A phenylalanine on a helix of the ribonuclease P protein component stands out in this site, with lysines nearby and a tryptophan on a neighboring strand. The binder is an antibody Fv, numbered sequentially along each chain. Every structure and outcome here is a model's prediction, and none has been tested by experiment.

Target: MLNAINRLTKKRDIQAVFKKGRWQDAPFLTIKFLLSQGHASRFCFSISNKVSKLAIKRNLIKRRLRHAIRELLPQIKIGYDVVAIVKPEIIKASYQEIEQALEQALRQAGLLSC

Starting design: VH: QVQLVQSGAEVKKPGSSVKVSCKASGYDFTYYNMHWVRQAPGQGLEWMGWILIGYDVTQYNEKFKGRVTITADKSTSTAYMELSSLRSEDTAVYYCARGHGPFDYWGQGTTVTVSS VL: DIQMTQSPSSLSASVGDRVTITCKASQNLGNNAAWYQQKPGKAPKSLISSMGKLASGVPSRFSGSGSGTDFTLTISSLQPEDFATYFCQQASYSTRTFGQGTKVEIK

The predicted pose of the binder on its target:
Amino acid sequence: MLNAINRLTKKRDIQAVFKKGRWQDAPFLTIKFLLSQGHASRFCFSISNKVSKLAIKRNLIKRRLRHAIRELLPQIKIGYDVVAIVKPEIIKASYQEIEQALEQALRQAGLLSC
Amino acid sequence: QVQLVQSGAEVKKPGSSVKVSCKASGYDFTYYNMHWVRQAPGQGLEWMGWILIGYDVTQYNEKFKGRVTITADKSTSTAYMELSSLRSEDTAVYYCARGHGPFDYWGQGTTVTVSS
Amino acid sequence: DIQMTQSPSSLSASVGDRVTITCKASQNLGNNAAWYQQKPGKAPKSLISSMGKLASGVPSRFSGSGSGTDFTLTISSLQPEDFATYFCQQASYSTRTFGQGTKVEIK
Repeated sequence: MLNAINRLTKKRDIQAVFKKGRWQDAPFLTIKFLLSQGHASRFCFSISNKVSKLAIKRNLIKRRLRHAIRELLPQIKIGYDVVAIVKPEIIKASYQEIEQALEQALRQAGLLSC
Repeated sequence: QVQLVQSGAEVKKPGSSVKVSCKASGYDFTYYNMHWVRQAPGQGLEWMGWILIGYDVTQYNEKFKGRVTITADKSTSTAYMELSSLRSEDTAVYYCARGHGPFDYWGQGTTVTVSS
Repeated sequence: DIQMTQSPSSLSASVGDRVTITCKASQNLGNNAAWYQQKPGKAPKSLISSMGKLASGVPSRFSGSGSGTDFTLTISSLQPEDFATYFCQQASYSTRTFGQGTKVEIK
């Protein structure tokens, strides 16, 4: 779904986002973000077992979030590392509500092109 | 229900160390920032640092460089703040607080008195 | 370092008064300033989170406004339980900085 160049996976890079990055709250999730040295923006989704105990449900939420980011990518500024921290309320959200929440978070954080 | 319960009051001599605990319940302790804040008598709030144990990352206020150590134990959902080389100016109430951004829950506070 | 300059440091007011407390940041915070209330001998309590959002259980007489570097906490009609010390906070970055506090006292 989401291309490998847009995946934030290395522990050191995730740690840098928390240690140096900025914060933005939104419905269903919170984002932490940091301008990096790379050319592509990269995303990590943090989903706790407290959101759902079922791995199948957590993986479904991850797939929806990745798909929503892929649809928004043309509008997203390059060079940012982003960690999205999922709230329990996301279980009740539709795909469209998830996409709108991500767009809201990214826009309020200044990560979308005008 | 989120709860943050801190260890009891302590009286310490200058030059010693203090370690305050904060036991968390009601949420995913591993993937939430735990902050430490202190308040000297009649003074404002002073942020000391945070830990996010799930990613093994800490951040400290540079004012306390070399004197403060923040740790956590995932198995007991407990955060710790240790302040070394205590001075009389370190007399304060020490709070733990939770939040990715602003703090939404606070511990009850731990009074630390540093006197000769 | 991000500094938060809060004013006034104290004020005296009567029940029913409109109270305004301001906070100025040394850097642009967007909408990401927060406010806390503290009563003597108690831990601080969240009042306003980012973007002026009221914390759970906070009465509607409290409001937060502002963006960029200038932020305001307003109490539209002061109640007896509102006599306390109020702190602003920046939470936009990885560190946290509090204003020095504003003590609201009964006139």

At the start, heavy-chain W50, L52 and Y55 gather around that phenylalanine, target F18. Heavy-chain P102 and light-chain N32 and S50 lie against target W23, while CDR-H1 reaches target S48 and K50. This design is the initial running best.

The first variant combines heavy-chain D to M at position 56 with light-chain S to E at position 92, and ranks lower. Methionine keeps the contacts with target K11 and Q15, and glutamate replaces a hydrogen bond to target R22 with packing and a salt bridge. Heavy-chain T58 loses its backbone bond to target K19, but the contacts do not clearly explain the drop.

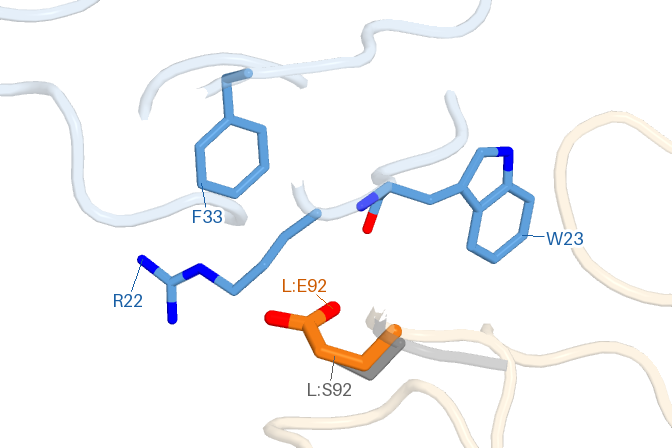
Light-chain S to E at position 92, with the old side chain gray, the new one orange, and target R22, W23 and F33 blue. The close-ups each come from a single predicted structure, whose polar contacts are dashed; the text counts only contacts that most of the models share.

Heavy-chain Y to S at position 31 leaves the ranking about level. Tyrosine only grazes target S46 and serine only grazes target S48, so neither seems to contribute much. The tyrosine stays.

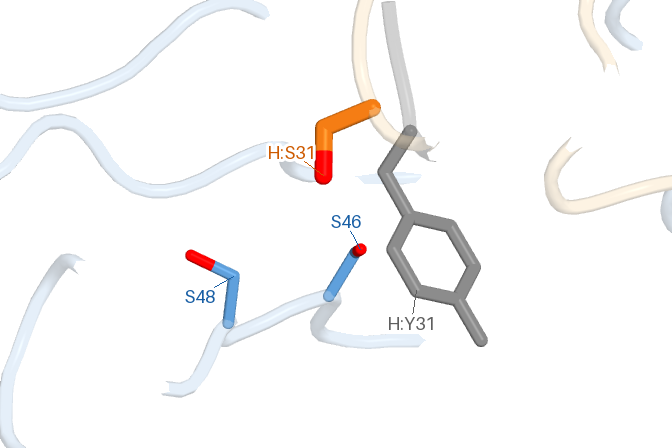
Heavy-chain S in place of Y31, near target S46 and S48.

Pairing heavy-chain G to D at position 101 with light-chain S to T at position 94 is strongly disfavored by the calculation. The glycine sits at the edge of target W23, and the serine bonds to the backbone of target K19. The variant cannot be placed reliably, so the cause stays open.

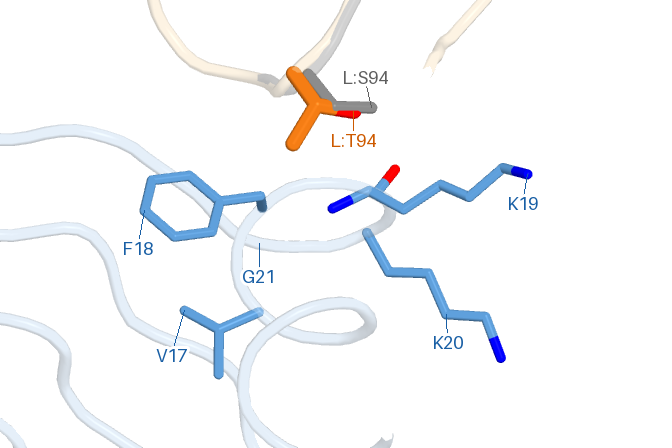
Light-chain S to T at position 94, overlaid on the earlier pose near target F18 and K19.

With heavy-chain P to I at position 102 and light-chain Y to G at position 93, the design ranks about the same, and neither edit is kept. Their packing against target W23 and R22 fades, while heavy-chain Y31 settles onto target S46, I47 and S48, perhaps in compensation.

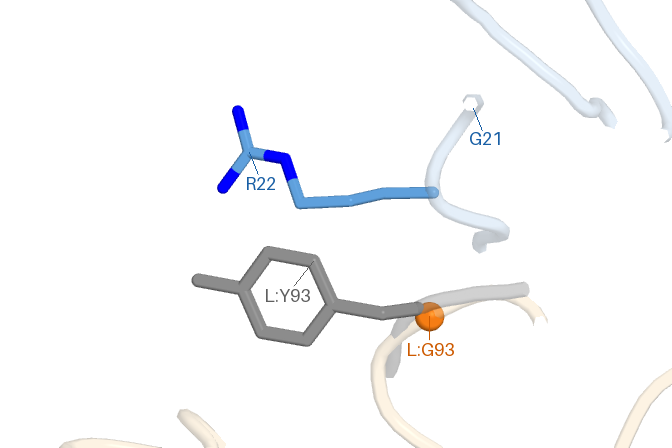
Light-chain Y to G at position 93, beside target G21 and R22.

Two heavy-chain edits, Y to N at position 55 and G to L at position 101, are predicted to diminish binding sharply. The tyrosine covers target I14 and F18, and the variant has no dependable pose. Losing the ring or crowding CDR-H3 could be responsible.

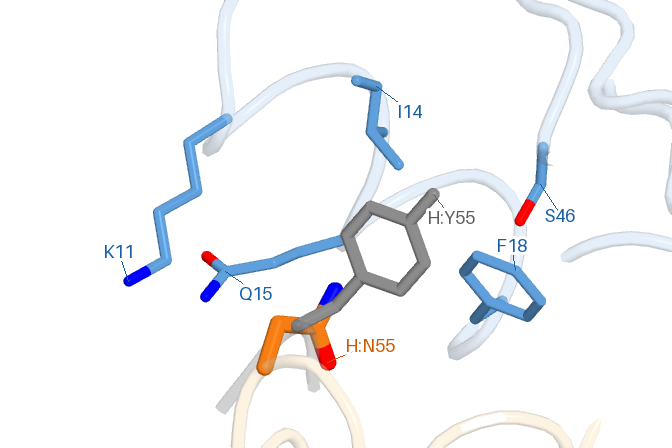
Heavy-chain Y to N at position 55, overlaid on the earlier pose near target I14, Q15 and F18.

Heavy-chain D to L at position 28 ranks lower. Leucine still touches target S48 but gives up the hydrogen bond to it and the contact with target K50. This polar, positive edge probably suits aspartate better, despite new contacts made by heavy-chain Y31.

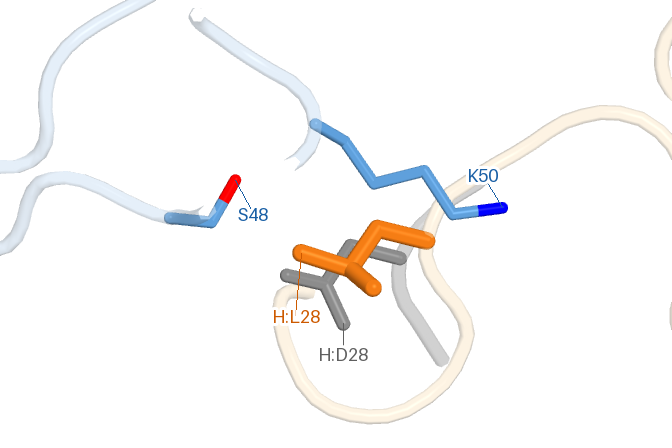
Heavy-chain D to L at position 28, beside target S48 and K50.

The calculation strongly disfavors heavy-chain L to R at position 52 together with light-chain L to S at position 29. Arginine still meets target F18, and the light-chain position remains peripheral, but hydrogen bonds to target Q15, K19 and R22 disappear elsewhere. A charge in the hydrophobic cluster may unsettle the interface.

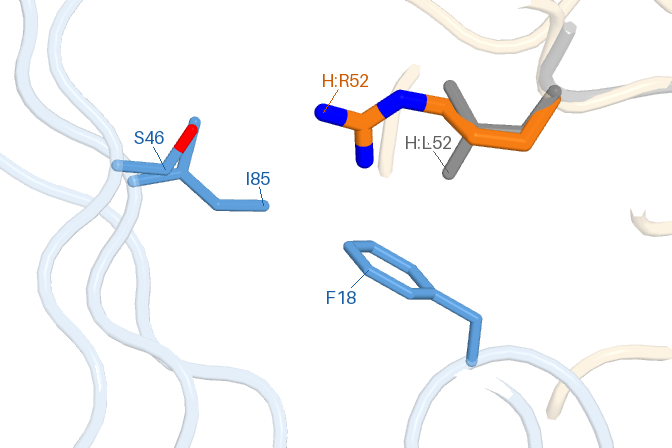
Heavy-chain L to R at position 52, with target F18, S46 and I85.

Heavy-chain Y to F at position 31 with light-chain S to L at position 92 ranks higher and becomes the running best. Where tyrosine hardly reached the target, phenylalanine nestles against its S46, I47, S48 and I85, possibly because there is no hydroxyl to bury. Leucine loses the hydrogen bond to target R22 but keeps the backbone pairing with target W23. Either edit, or both, may account for the gain.

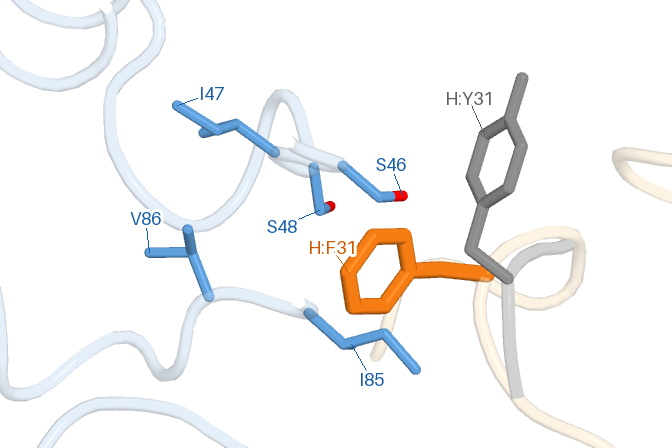
Heavy-chain Y to F at position 31, with target S46, I47, S48 and I85.

In the light chain, N to Q at position 32 plus Y to Q at position 93 is disfavored by the calculation. Light-chain Q32 adds a hydrogen bond to target W23, but light-chain Q93 lets go of target R22, and the backbone pairing of light-chain L92 breaks. The losses seem to outweigh the new bond.

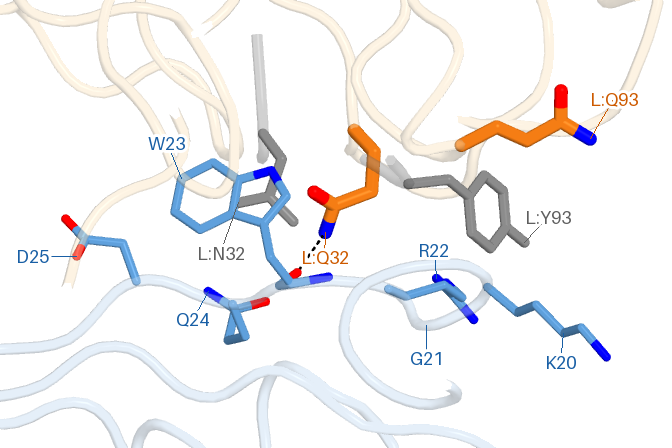
Light-chain N to Q at position 32 and Y to Q at position 93, around target R22 and W23.

A variant with heavy-chain L to M at position 52 and D to L at position 56 ranks far lower. The original residues contact target F18 and Q15, respectively. No trustworthy complex emerges to show what their replacements do.

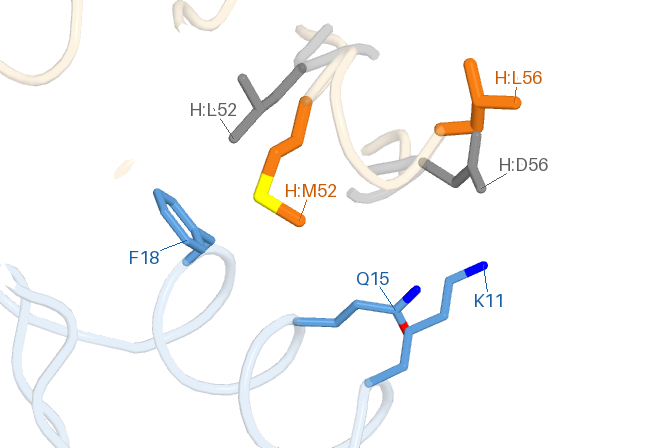
Heavy-chain L to M at position 52 and D to L at position 56, with target K11, Q15 and F18.

Heavy-chain H to W at position 100 is predicted to boost binding, and joins the running best. Histidine touches target I85 and bonds through its backbone to target K32. Tryptophan drops that bond but spans target F18, T30 and I85, suggesting that the larger ring fills a mostly nonpolar space between helix and sheet. A close approach between the positive charges of light-chain R96 and target K32 also vanishes, which may help.

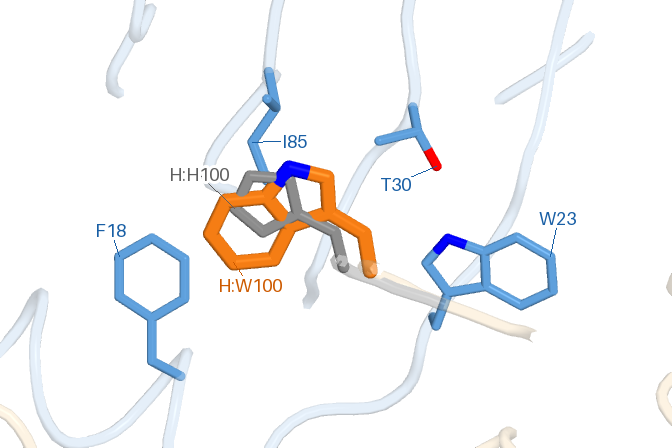
Heavy-chain H to W at position 100, among target F18, W23, T30 and I85.

Heavy-chain F to I at position 31 with light-chain S to K at position 94 ranks far lower. In the running best, the ring lies along target S46 to S48, and the serine now bonds to target K32 and the F18 backbone. Lysine might repel target K32, or isoleucine might fit poorly, but the variant's pose is too uncertain to tell.

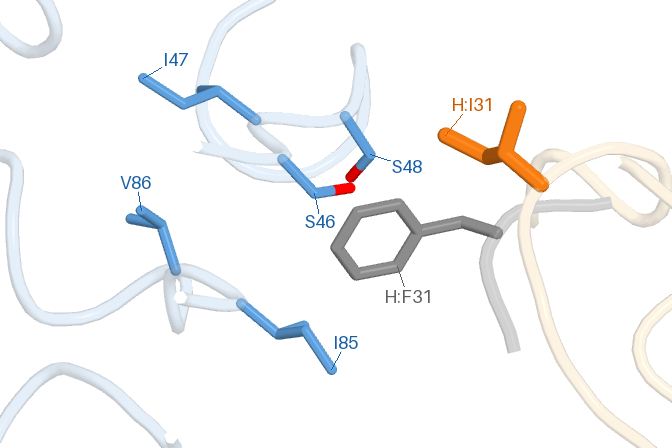
Heavy-chain F to I at position 31, with target S46, I47, S48 and I85.

Combining heavy-chain F to Y at position 31 with light-chain L to E at position 92 is predicted to diminish binding. Glutamate retains leucine's contacts with target R22 and W23, whereas tyrosine holds none of phenylalanine's. This points toward the hydroxyl, although glutamate may carry its own cost.

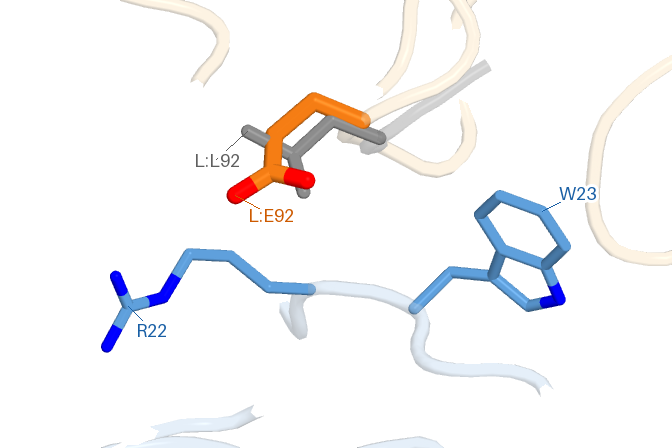
Light-chain L to E at position 92, beside target R22 and W23.

Heavy-chain V to A at position 57 plus T to S at position 58 is heavily disfavored by the calculation. Alanine keeps valine's contact with target Q15 but no longer reaches target K19, while serine, like threonine, only skims that lysine. Heavy-chain D56 also loses the salt bridge it makes with target K11 in the running best. The smaller side chains may seat CDR-H2 less well on the helix.

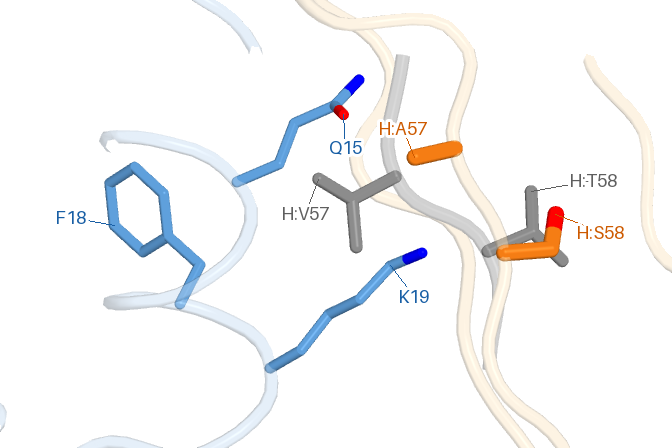
Heavy-chain V to A at position 57 and T to S at position 58, near target Q15, F18 and K19.

Heavy-chain Y to H at position 55 makes little difference to the ranking and is not retained. The smaller ring preserves the packing against target I14 and F18, and the backbone bond to target Q15 holds.

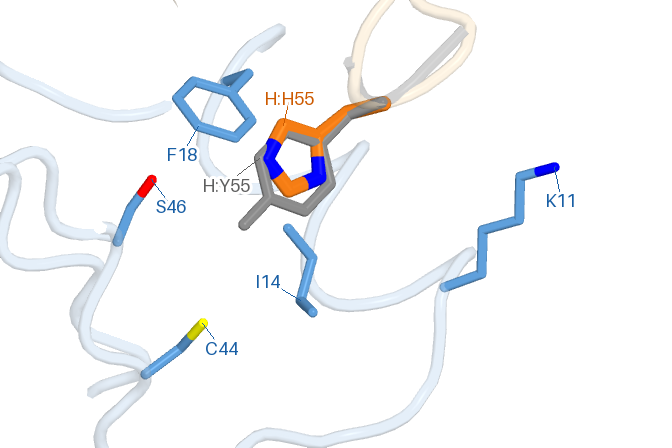
Heavy-chain Y to H at position 55, with target K11, I14 and F18.

Heavy-chain Y to W at position 55 also ranks about level, so tyrosine stays. Tryptophan keeps the same contacts and adds one with target K11, to no evident benefit.

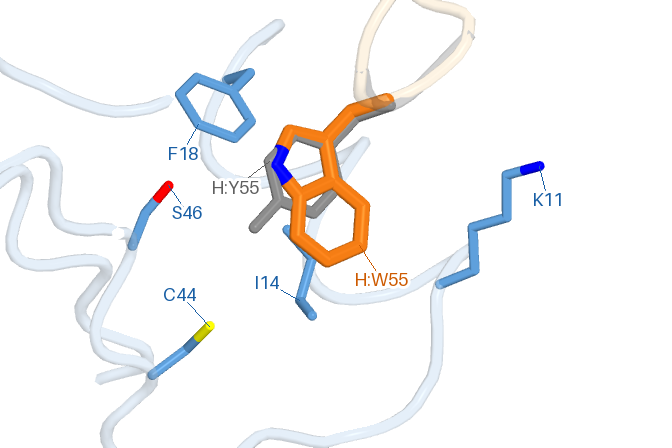
Heavy-chain Y to W at position 55, with target K11, I14 and F18.

The best design overall carries heavy-chain Y to F at position 31, heavy-chain H to W at position 100 and light-chain S to L at position 92. It ranks far higher than the start, and its interface is predicted with confidence.

Final design: VH: QVQLVQSGAEVKKPGSSVKVSCKASGYDFTFYNMHWVRQAPGQGLEWMGWILIGYDVTQYNEKFKGRVTITADKSTSTAYMELSSLRSEDTAVYYCARGWGPFDYWGQGTTVTVSS VL: DIQMTQSPSSLSASVGDRVTITCKASQNLGNNAAWYQQKPGKAPKSLISSMGKLASGVPSRFSGSGSGTDFTLTISSLQPEDFATYFCQQALYSTRTFGQGTKVEIK

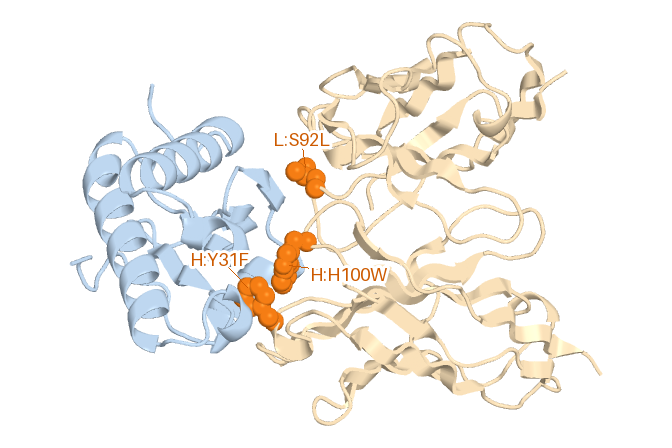
The final complex, with the target pale blue, the binder pale orange and the side chains that differ from the start as orange spheres.

The predictions favor a hydrophobic enclosure around target F18, built from heavy-chain W50, L52, Y55 and W100. Tryptophan at heavy-chain position 100 is the only gain traced to a single edit, while position 55 accepts tyrosine, histidine or tryptophan about equally. Heavy-chain F31 against target S46 to S48 and I85 is favored in combination with light-chain L92, whose backbone pairs with target W23. Around this core, the favored design keeps heavy-chain D28 by target S48 and K50, heavy-chain D56 by target K11, heavy-chain V57 across target Q15 and K19, and a small, polar light-chain S94 by target K32.

The calculation disfavors leucine at heavy-chain position 28. Paired edits also suggest, less firmly, avoiding arginine at heavy-chain position 52, smaller residues at heavy-chain positions 57 and 58, glutamate at light-chain position 92, and replacements for heavy-chain D56, heavy-chain G101 or light-chain S94. Although the site is rich in positive charge, the predicted gains come with better nonpolar packing, and no variant that adds an acidic residue ranks higher.